Single and paired changes to a minibinder for molybdopterin adenylyltransferase, and their predicted effects

The site to be covered is chemically mixed. Exposed strands of the target offer backbone groups for pairing and greasy side chains for burial, while acidic and basic residues crowd around them. A binder has to satisfy all three features at once, and a charge that suits one part of the surface may face its own kind a short distance away. The target is a molybdopterin adenylyltransferase from Bacteroidota, an enzyme of molybdenum cofactor biosynthesis. Structures and binding outcomes alike are computed, the outcomes being judged from predicted interfaces, and nothing here is measured.

Target sequence: MAGKVISEKLKKYGLEVCDYRVVPDEAAVIEAQFLAHCTQGTDLVIFTGGTGLSPRDITPDTIAPLLDREMPGVTEAIRSYGQDRTPFSMLSRGIAGVKDETVVLTLPGSTKGAAESMDAVFPSLLHVFRIFKGARHS

The starting design is a 92-residue minibinder and serves as the first incumbent. Its first strand, its fourth strand, its first helix and several loops face the target.

Starting design: SDGRTEVFFLPLFLDDDGDAEILAAREAPDDEDGRRRWILTVRDRDGREREYTVVNYDPEESDEEFIERVVTYGSRRTGRDPDEWREEVRRQ

Folding the sequences together gives this model.
Amino acid sequence: MAGKVISEKLKKYGLEVCDYRVVPDEAAVIEAQFLAHCTQGTDLVIFTGGTGLSPRDITPDTIAPLLDREMPGVTEAIRSYGQDRTPFSMLSRGIAGVKDETVVLTLPGSTKGAAESMDAVFPSLLHVFRIFKGARHS
Amino acid sequence: SDGRTEVFFLPLFLDDDGDAEILAAREAPDDEDGRRRWILTVRDRDGREREYTVVNYDPEESDEEFIERVVTYGSRRTGRDPDEWREEVRRQ
Repeated sequence: MAGKVISEKLKKYGLEVCDYRVVPDEAAVIEAQFLAHCTQGTDLVIFTGGTGLSPRDITPDTIAPLLDREMPGVTEAIRSYGQDRTPFSMLSRGIAGVKDETVVLTLPGSTKGAAESMDAVFPSLLHVFRIFKGARHS
Repeated sequence: SDGRTEVFFLPLFLDDDGDAEILAAREAPDDEDGRRRWILTVRDRDGREREYTVVNYDPEESDEEFIERVVTYGSRRTGRDPDEWREEVRRQ
């Protein structure tokens, strides 16, 4: 169960999960959840699953058009880290990006994939919030 | 498989640099799924006011554990003593 492993790793980095949901693989539902959290000012949104090539793997396709800016280096780091462990990491379509000051990250749905993705980019990813703070003060 | 293997994890990340101010804290009506939630109104160091919501999303979480998460969030945002902050939260 990827959600618990992600929560445990977030706590290790001093973060606390404030909300967690399981939703169907439906674009309208995924979009509504993301936009609601952006409106609430949520800092970090993590989706797990939906990053492969099956017809129901729609999370990146749903989220990408909503972003102000993509952060392709983040998911390049995830795929590179995963590629050392499986030849199929290159098939993941995970994305990362920003809408307003909300960071979104999509991870593989498997517990192992989610855990390794977290290892690849945390805590370094959190530096983005210092960049946001610096921009407000410049 | 049945096409419901997706699990969505929607964290709320609080800035923990310790210089924010909690302007208000209250338990709000349960959400649409009947889950308890607290809303913290926070002013950060640059004057922006935001509402952070802490949701009782884990069915195995006790009421005491849920309140402790609320206390932890407020203490980390403001640097307030968690014992003082806990007492304020419990009075509401």

The first variant carries E to Q at position 32 and R to A at position 50. It is set against the incumbent, and its predicted binding is found to be indistinguishable. In the incumbent, binder E32 sits in a loop and only grazes target R21, while R50, on strand 4, forms a salt bridge with target D43 and a hydrogen bond to the backbone of G41. Both positions lose their steady contacts. Binder R77 now forms a salt bridge with D43, which may compensate for the loss of R50. The incumbent stays.

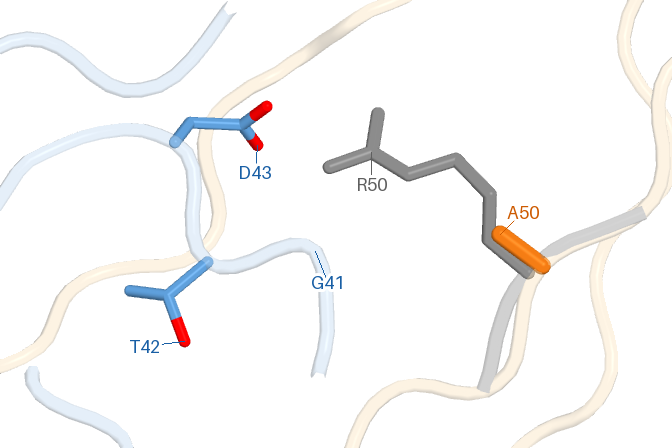
Close-up of R to A at position 50, with the old side chain gray, the new one orange and target residues G41, T42 and D43 blue. Each close-up shows one of several predicted models, with close polar atoms joined by dashes; the text counts only contacts that most of the models share.

The next variant combines R to Q at position 35 with E to R at position 51. Its predicted affinity goes down. Loop residue R35 forms a salt bridge with target D19, bonds to the backbone of Y20 and lies against R21, despite the like charge there. E51, on strand 4, has only slight contact with Q40. Neither replacement is placed reliably by the model. Glutamine is polar but uncharged, so it cannot restore the salt bridge to D19; this probably contributes, though the change at position 51 may too. The incumbent stays.

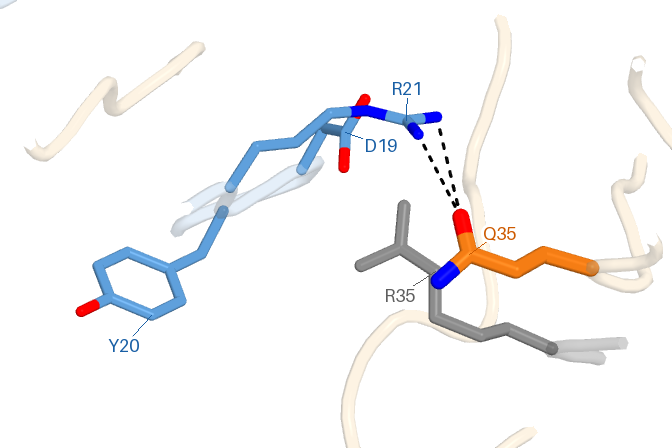
Close-up of R to Q at position 35, with target residues D19, Y20 and R21.

R to D at position 45 reverses a charge in a binder loop. The variant is predicted to bind the target about as well as the incumbent. R45 sits near target K133, where like charges meet, and D45 forms a salt bridge with that lysine instead. However, binder D17 gives up its own salt bridge with K133, so one acidic partner seems merely to replace another. The incumbent stays.

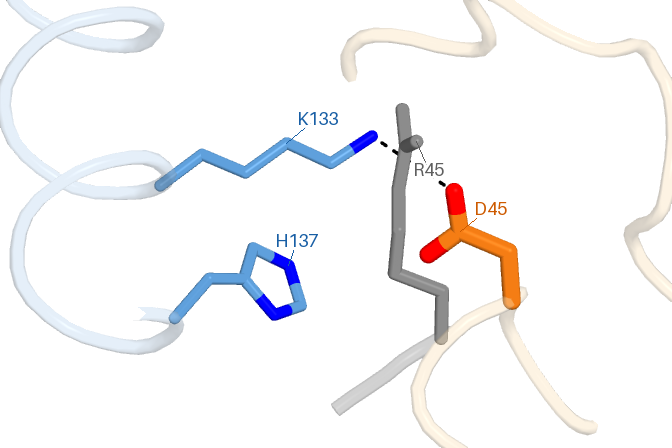
Close-up of R to D at position 45, with target residues K133 and H137.

Another variant pairs L to P at position 12 with R to N at position 35. Set against the incumbent, it is found to be far inferior in predicted binding. L12, in the loop after strand 1, has slight contact with target D43, and R35 holds D19 and Y20 as before. The model places neither new residue with confidence. Asparagine is short and uncharged, so the loss of the charge pairing with D19 is a likely factor, but proline's rigidity may matter as well, and the two effects cannot be separated here. The incumbent stays.

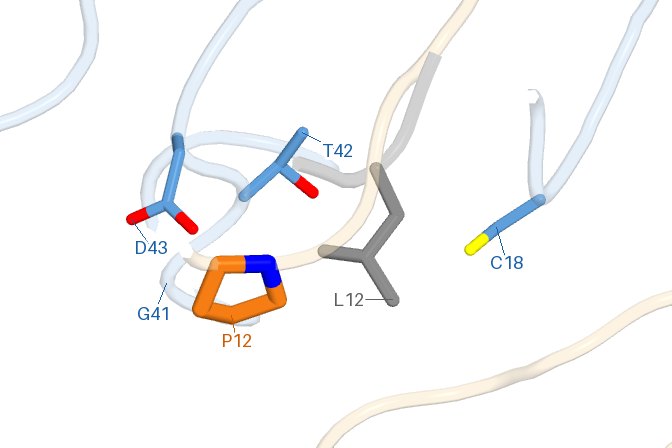
Close-up of L to P at position 12, the variant laid onto the earlier design's pose, with target residues C18, G41, T42 and D43.

R to W at position 45 returns to the loop near K133. Predicted affinity for this variant goes up. W45 covers K133, R136 and H137 of the target, where R45 had only a like charge near K133. Elsewhere, binder P11 and T72 come to rest on E16 and R77 pairs with D43, while D17 loses K133. Since aspartate at this position also removes the like charge without a predicted gain, the broad aromatic surface of tryptophan is the likelier source of the benefit. This variant becomes the incumbent.

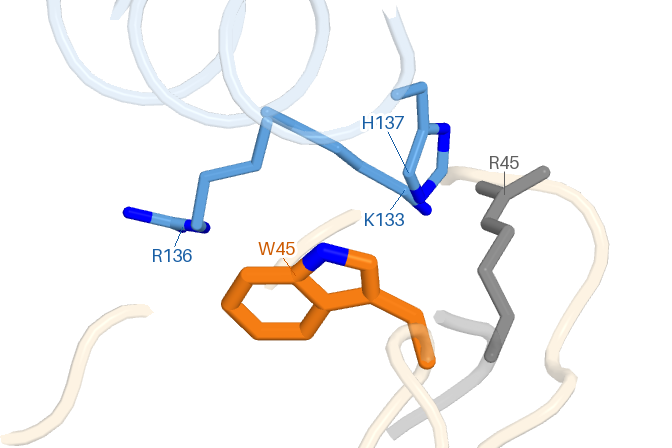
Close-up of R to W at position 45, with target residues K133, R136 and H137.

L to A at position 12 trims a side chain in the loop after strand 1. The variant is likely to bind the target about as well as the incumbent, by prediction. Leucine and alanine make the same contacts here: a hydrogen bond from the binder backbone to target D43, and packing against D43 and F129. The backbone bond does not need the larger side chain, which fits the result. Binder E32 loses a salt bridge with R21, with no visible penalty. The incumbent stays.

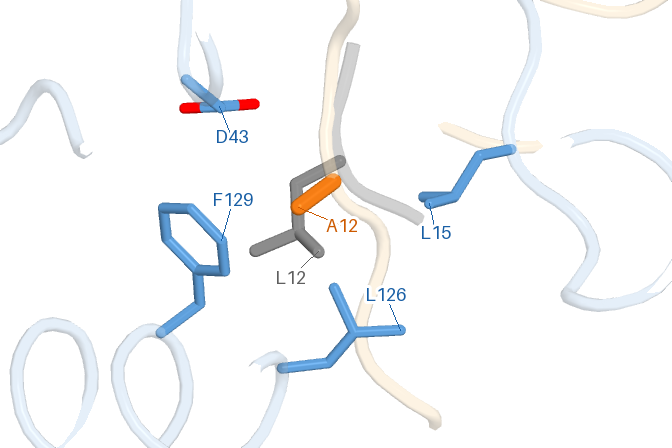
Close-up of L to A at position 12, with target residues L15, D43, L126 and F129.

F to G at position 8 is combined with R to V at position 35. Set against the incumbent, the variant is found to be far inferior in predicted binding. F8, on strand 1, covers target G3, I6, V17, Y20 and I46 and pairs with the backbone of I46; R35 holds D19 and Y20. Neither replacement has a reliable modelled position. Glycine has no side chain to cover the greasy patch, and valine has no charge for D19, so both changes plausibly hurt. The incumbent stays.

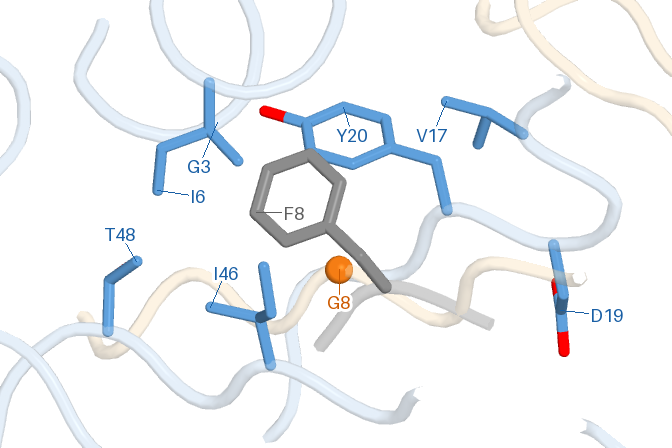
Close-up of F to G at position 8, with target residues G3, I6, V17, D19, Y20, I46 and T48.

The following variant has E to D at position 6 and D to V at position 46. Predicted affinity goes down. E6, on strand 1, bonds through its side chain to Y20, T48 and the backbone of G3 on the target. D6 keeps the first two but loses G3, perhaps because its side chain is shorter. In the loop, D46 lies near R136 and V46 has no steady contact. Binder D16 also leaves K133. The shares of the two changes remain unknown, and the incumbent stays.

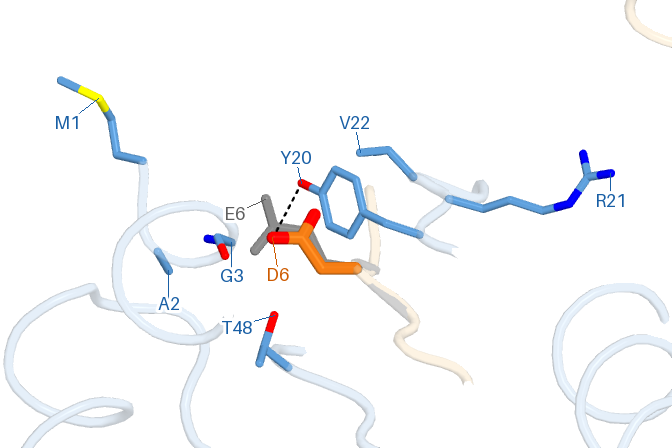
Close-up of E to D at position 6, with target residues M1, A2, G3, Y20, R21, V22 and T48.

F to L at position 9 alters strand 1. The variant is likely to bind the target less avidly than the incumbent, by prediction. F9 pairs with the backbone of C18 and D19 and covers D19, H37, T42 and V45. L9 instead pairs with I46 and lies on G3, I6 and Y20, a set of contacts that belongs to F8 in the incumbent. Binder G3 and T5 also lose their pairing with D25 and V23. The strand therefore appears to shift along the target, though the contacts do not show why leucine would cause this. The incumbent stays.

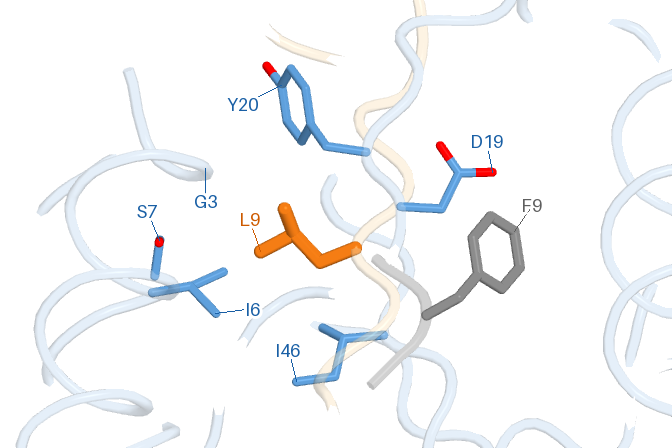
Close-up of F to L at position 9, the old binder laid onto the new pose, with target residues G3, I6, S7, D19, Y20 and I46.

F to R at position 9 comes together with P to G at position 11, also on strand 1. Set against the incumbent, the variant is found to be superior in predicted binding. R9 keeps the backbone pairing with C18 and D19 and adds a hydrogen bond to target Q40, while still covering D19, H37 and T42. P11 only touches E16, whereas G11 pairs with its backbone, plausibly because glycine lacks proline's restrictions. The gain belongs to the pair, and this variant becomes the incumbent.

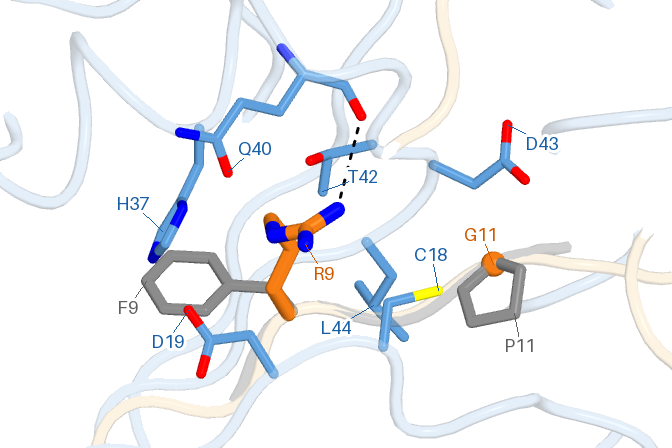
Close-up of F to R at position 9 and P to G at position 11, with target residues C18, D19, H37, Q40, T42, D43 and L44.

L to V at position 10 and L to A at position 12 together trim the end of strand 1 and the loop beyond it. Predicted affinity goes up. Binder V10 keeps its place against target L10 and L44 and its backbone pairing with L44, but loses the pairing with D43. A12 still bonds through its backbone to D43 and rests on F129. Smaller greasy side chains appear sufficient here, although the contacts do not clearly explain a gain. Alanine at position 12 is neutral alone in an earlier background, which hints at a role for V10 without proving it. This variant becomes the incumbent.

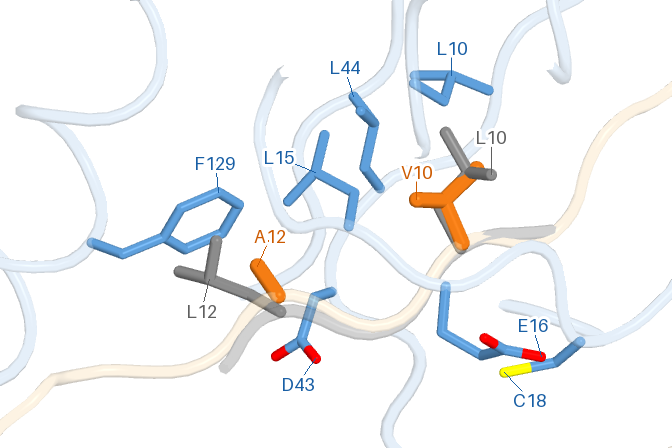
Close-up of L to V at position 10 and L to A at position 12, with target residues L10, L15, E16, C18, D43, L44 and F129.

V to K at position 10 is joined by R to Y at position 48. The variant is likely to bind the target far less avidly than the incumbent, by prediction. K10 keeps the backbone pairing with L44 and still touches L15 and L44, but loses target L10. On strand 4, R48 forms a salt bridge with E101, and Y48 has no steady contact. A charge among leucines and a lost salt bridge are both plausible costs, and the variant does not separate them. The incumbent stays.

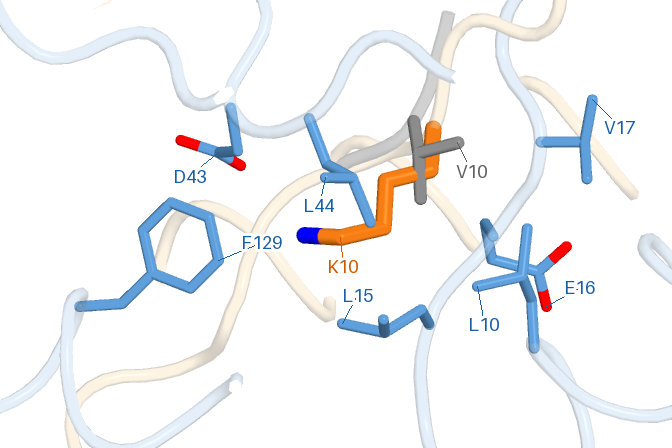
Close-up of V to K at position 10, with target residues L10, L15, E16, V17, D43, L44 and F129.

R to L at position 9 tests leucine again, now beside G11, V10 and A12. Set against the incumbent, the variant is found to be indistinguishable in predicted binding. R9 bonds to target H37 in this background; L9 loses that bond but gains V45 and keeps the backbone pairing with C18 and D19. Greasy contact seems to make up for the lost polar one. The strand holds its place this time, so the effect of leucine depends on its neighbors. The incumbent stays.

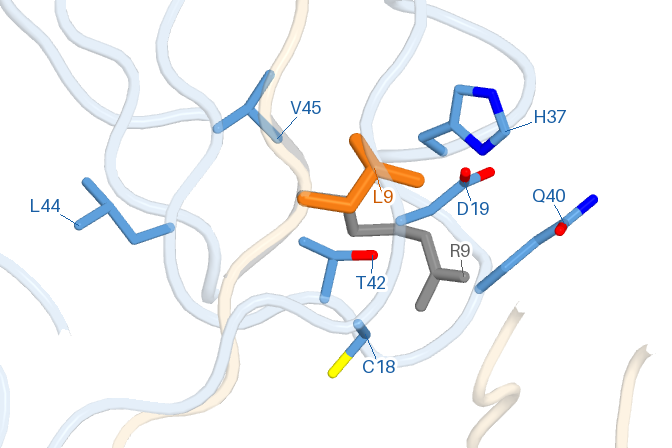
Close-up of R to L at position 9, with target residues C18, D19, H37, Q40, T42, L44 and V45.

T to P at position 5 is combined with R to Q at position 35. Predicted affinity goes down by a large margin. T5, on strand 1, pairs with the backbone of V23, bonds to D25 and rests on F47 of the target; R35 holds D19 and Y20. Neither new residue is confidently positioned. Proline is poorly suited to strand pairing and glutamine lacks the charge for D19, so either change could contribute. The incumbent stays.

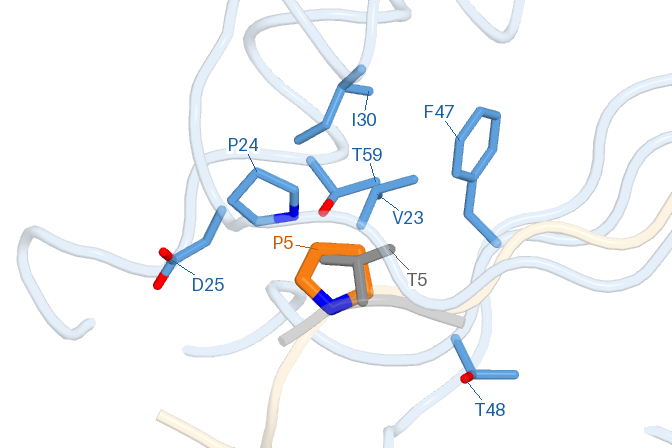
Close-up of T to P at position 5, with target residues V23, P24, D25, I30, F47, T48 and T59.

E to Y at position 6 replaces an acidic side chain with a bulky aromatic one. The variant is likely to bind the target far less avidly than the incumbent, by prediction. E6 bonds to Y20, T48 and the backbone of G3, and its own backbone pairs with T48. Y6 gives all of this up, pairing with R21 and lying on V23 and F47 instead. The larger side chain probably does not fit the polar setting that E6 occupies. The incumbent stays.

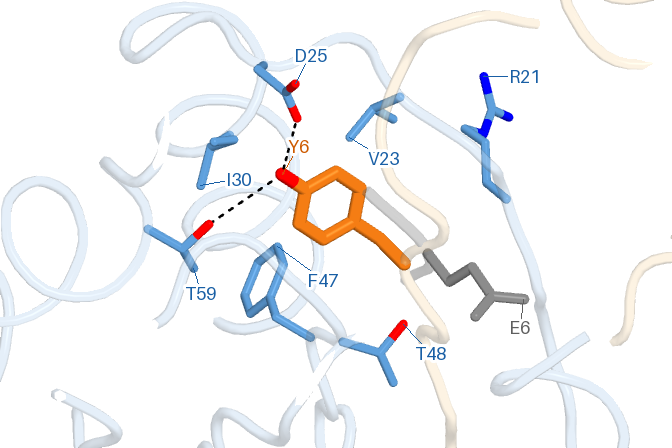
Close-up of E to Y at position 6, with target residues R21, V23, D25, I30, F47, T48 and T59.

R to S at position 35 changes this loop residue alone. Set against the incumbent, the variant is found to be far inferior in predicted binding. S35 has no steady contact, so the salt bridge with D19 and the bond to the backbone of Y20 both vanish. Binder D31 is left near D19, acid facing acid, and E32 loses R21. Serine is too short and carries no charge to replace what arginine supplies, the likeliest reason for the drop. The incumbent stays.

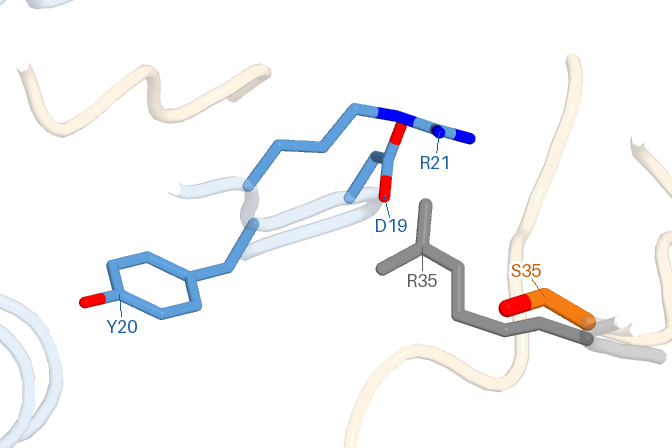
Close-up of R to S at position 35, with target residues D19, Y20 and R21.

The overall best design is therefore the variant that brings in V10 and A12, on top of R9, G11 and W45. Its predicted binding is far better than that of the starting design.

Final design: SDGRTEVFRVGAFLDDDGDAEILAAREAPDDEDGRRRWILTVRDWDGREREYTVVNYDPEESDEEFIERVVTYGSRRTGRDPDEWREEVRRQ

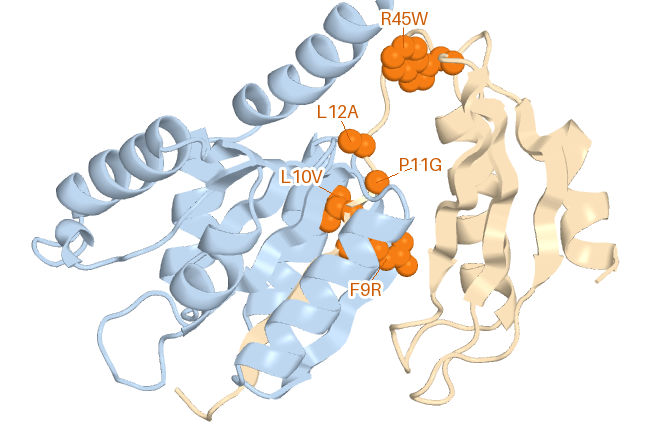
The whole final complex, with the target pale blue, the binder pale orange and the side chains that differ from the start shown as orange spheres.

The predictions favor a binder that pairs its first strand with the target's exposed strands and anchors the edges with well-placed charges. Position 35 wants arginine, to meet D19 and the backbone of Y20: serine alone is predicted to be far worse, and glutamine, asparagine and valine appear only in variants that fall. Position 6 favors glutamate; tyrosine is costly, and aspartate is doubtful because it was tried with another change. Position 8 appears to want a large greasy side chain, and position 5 a residue that can pair along the strand, though both were tested only alongside changes at position 35. Position 9 accepts arginine or leucine in the final setting, but leucine fares worse in the earlier one. Position 10 suits a modest greasy side chain, with lysine suspect, and glycine at 11 looks helpful beside R9. Position 12 needs little more than its backbone, so alanine serves, while proline is a risk. Position 45 favors tryptophan over the basic target residues K133 and R136, where a simple swap of charge brings nothing. R48 is probably worth keeping for E101, whereas R50 looked dispensable in the starting design. What to avoid, above all, is losing the arginine that meets D19, or disturbing the first strand to gain a single new contact.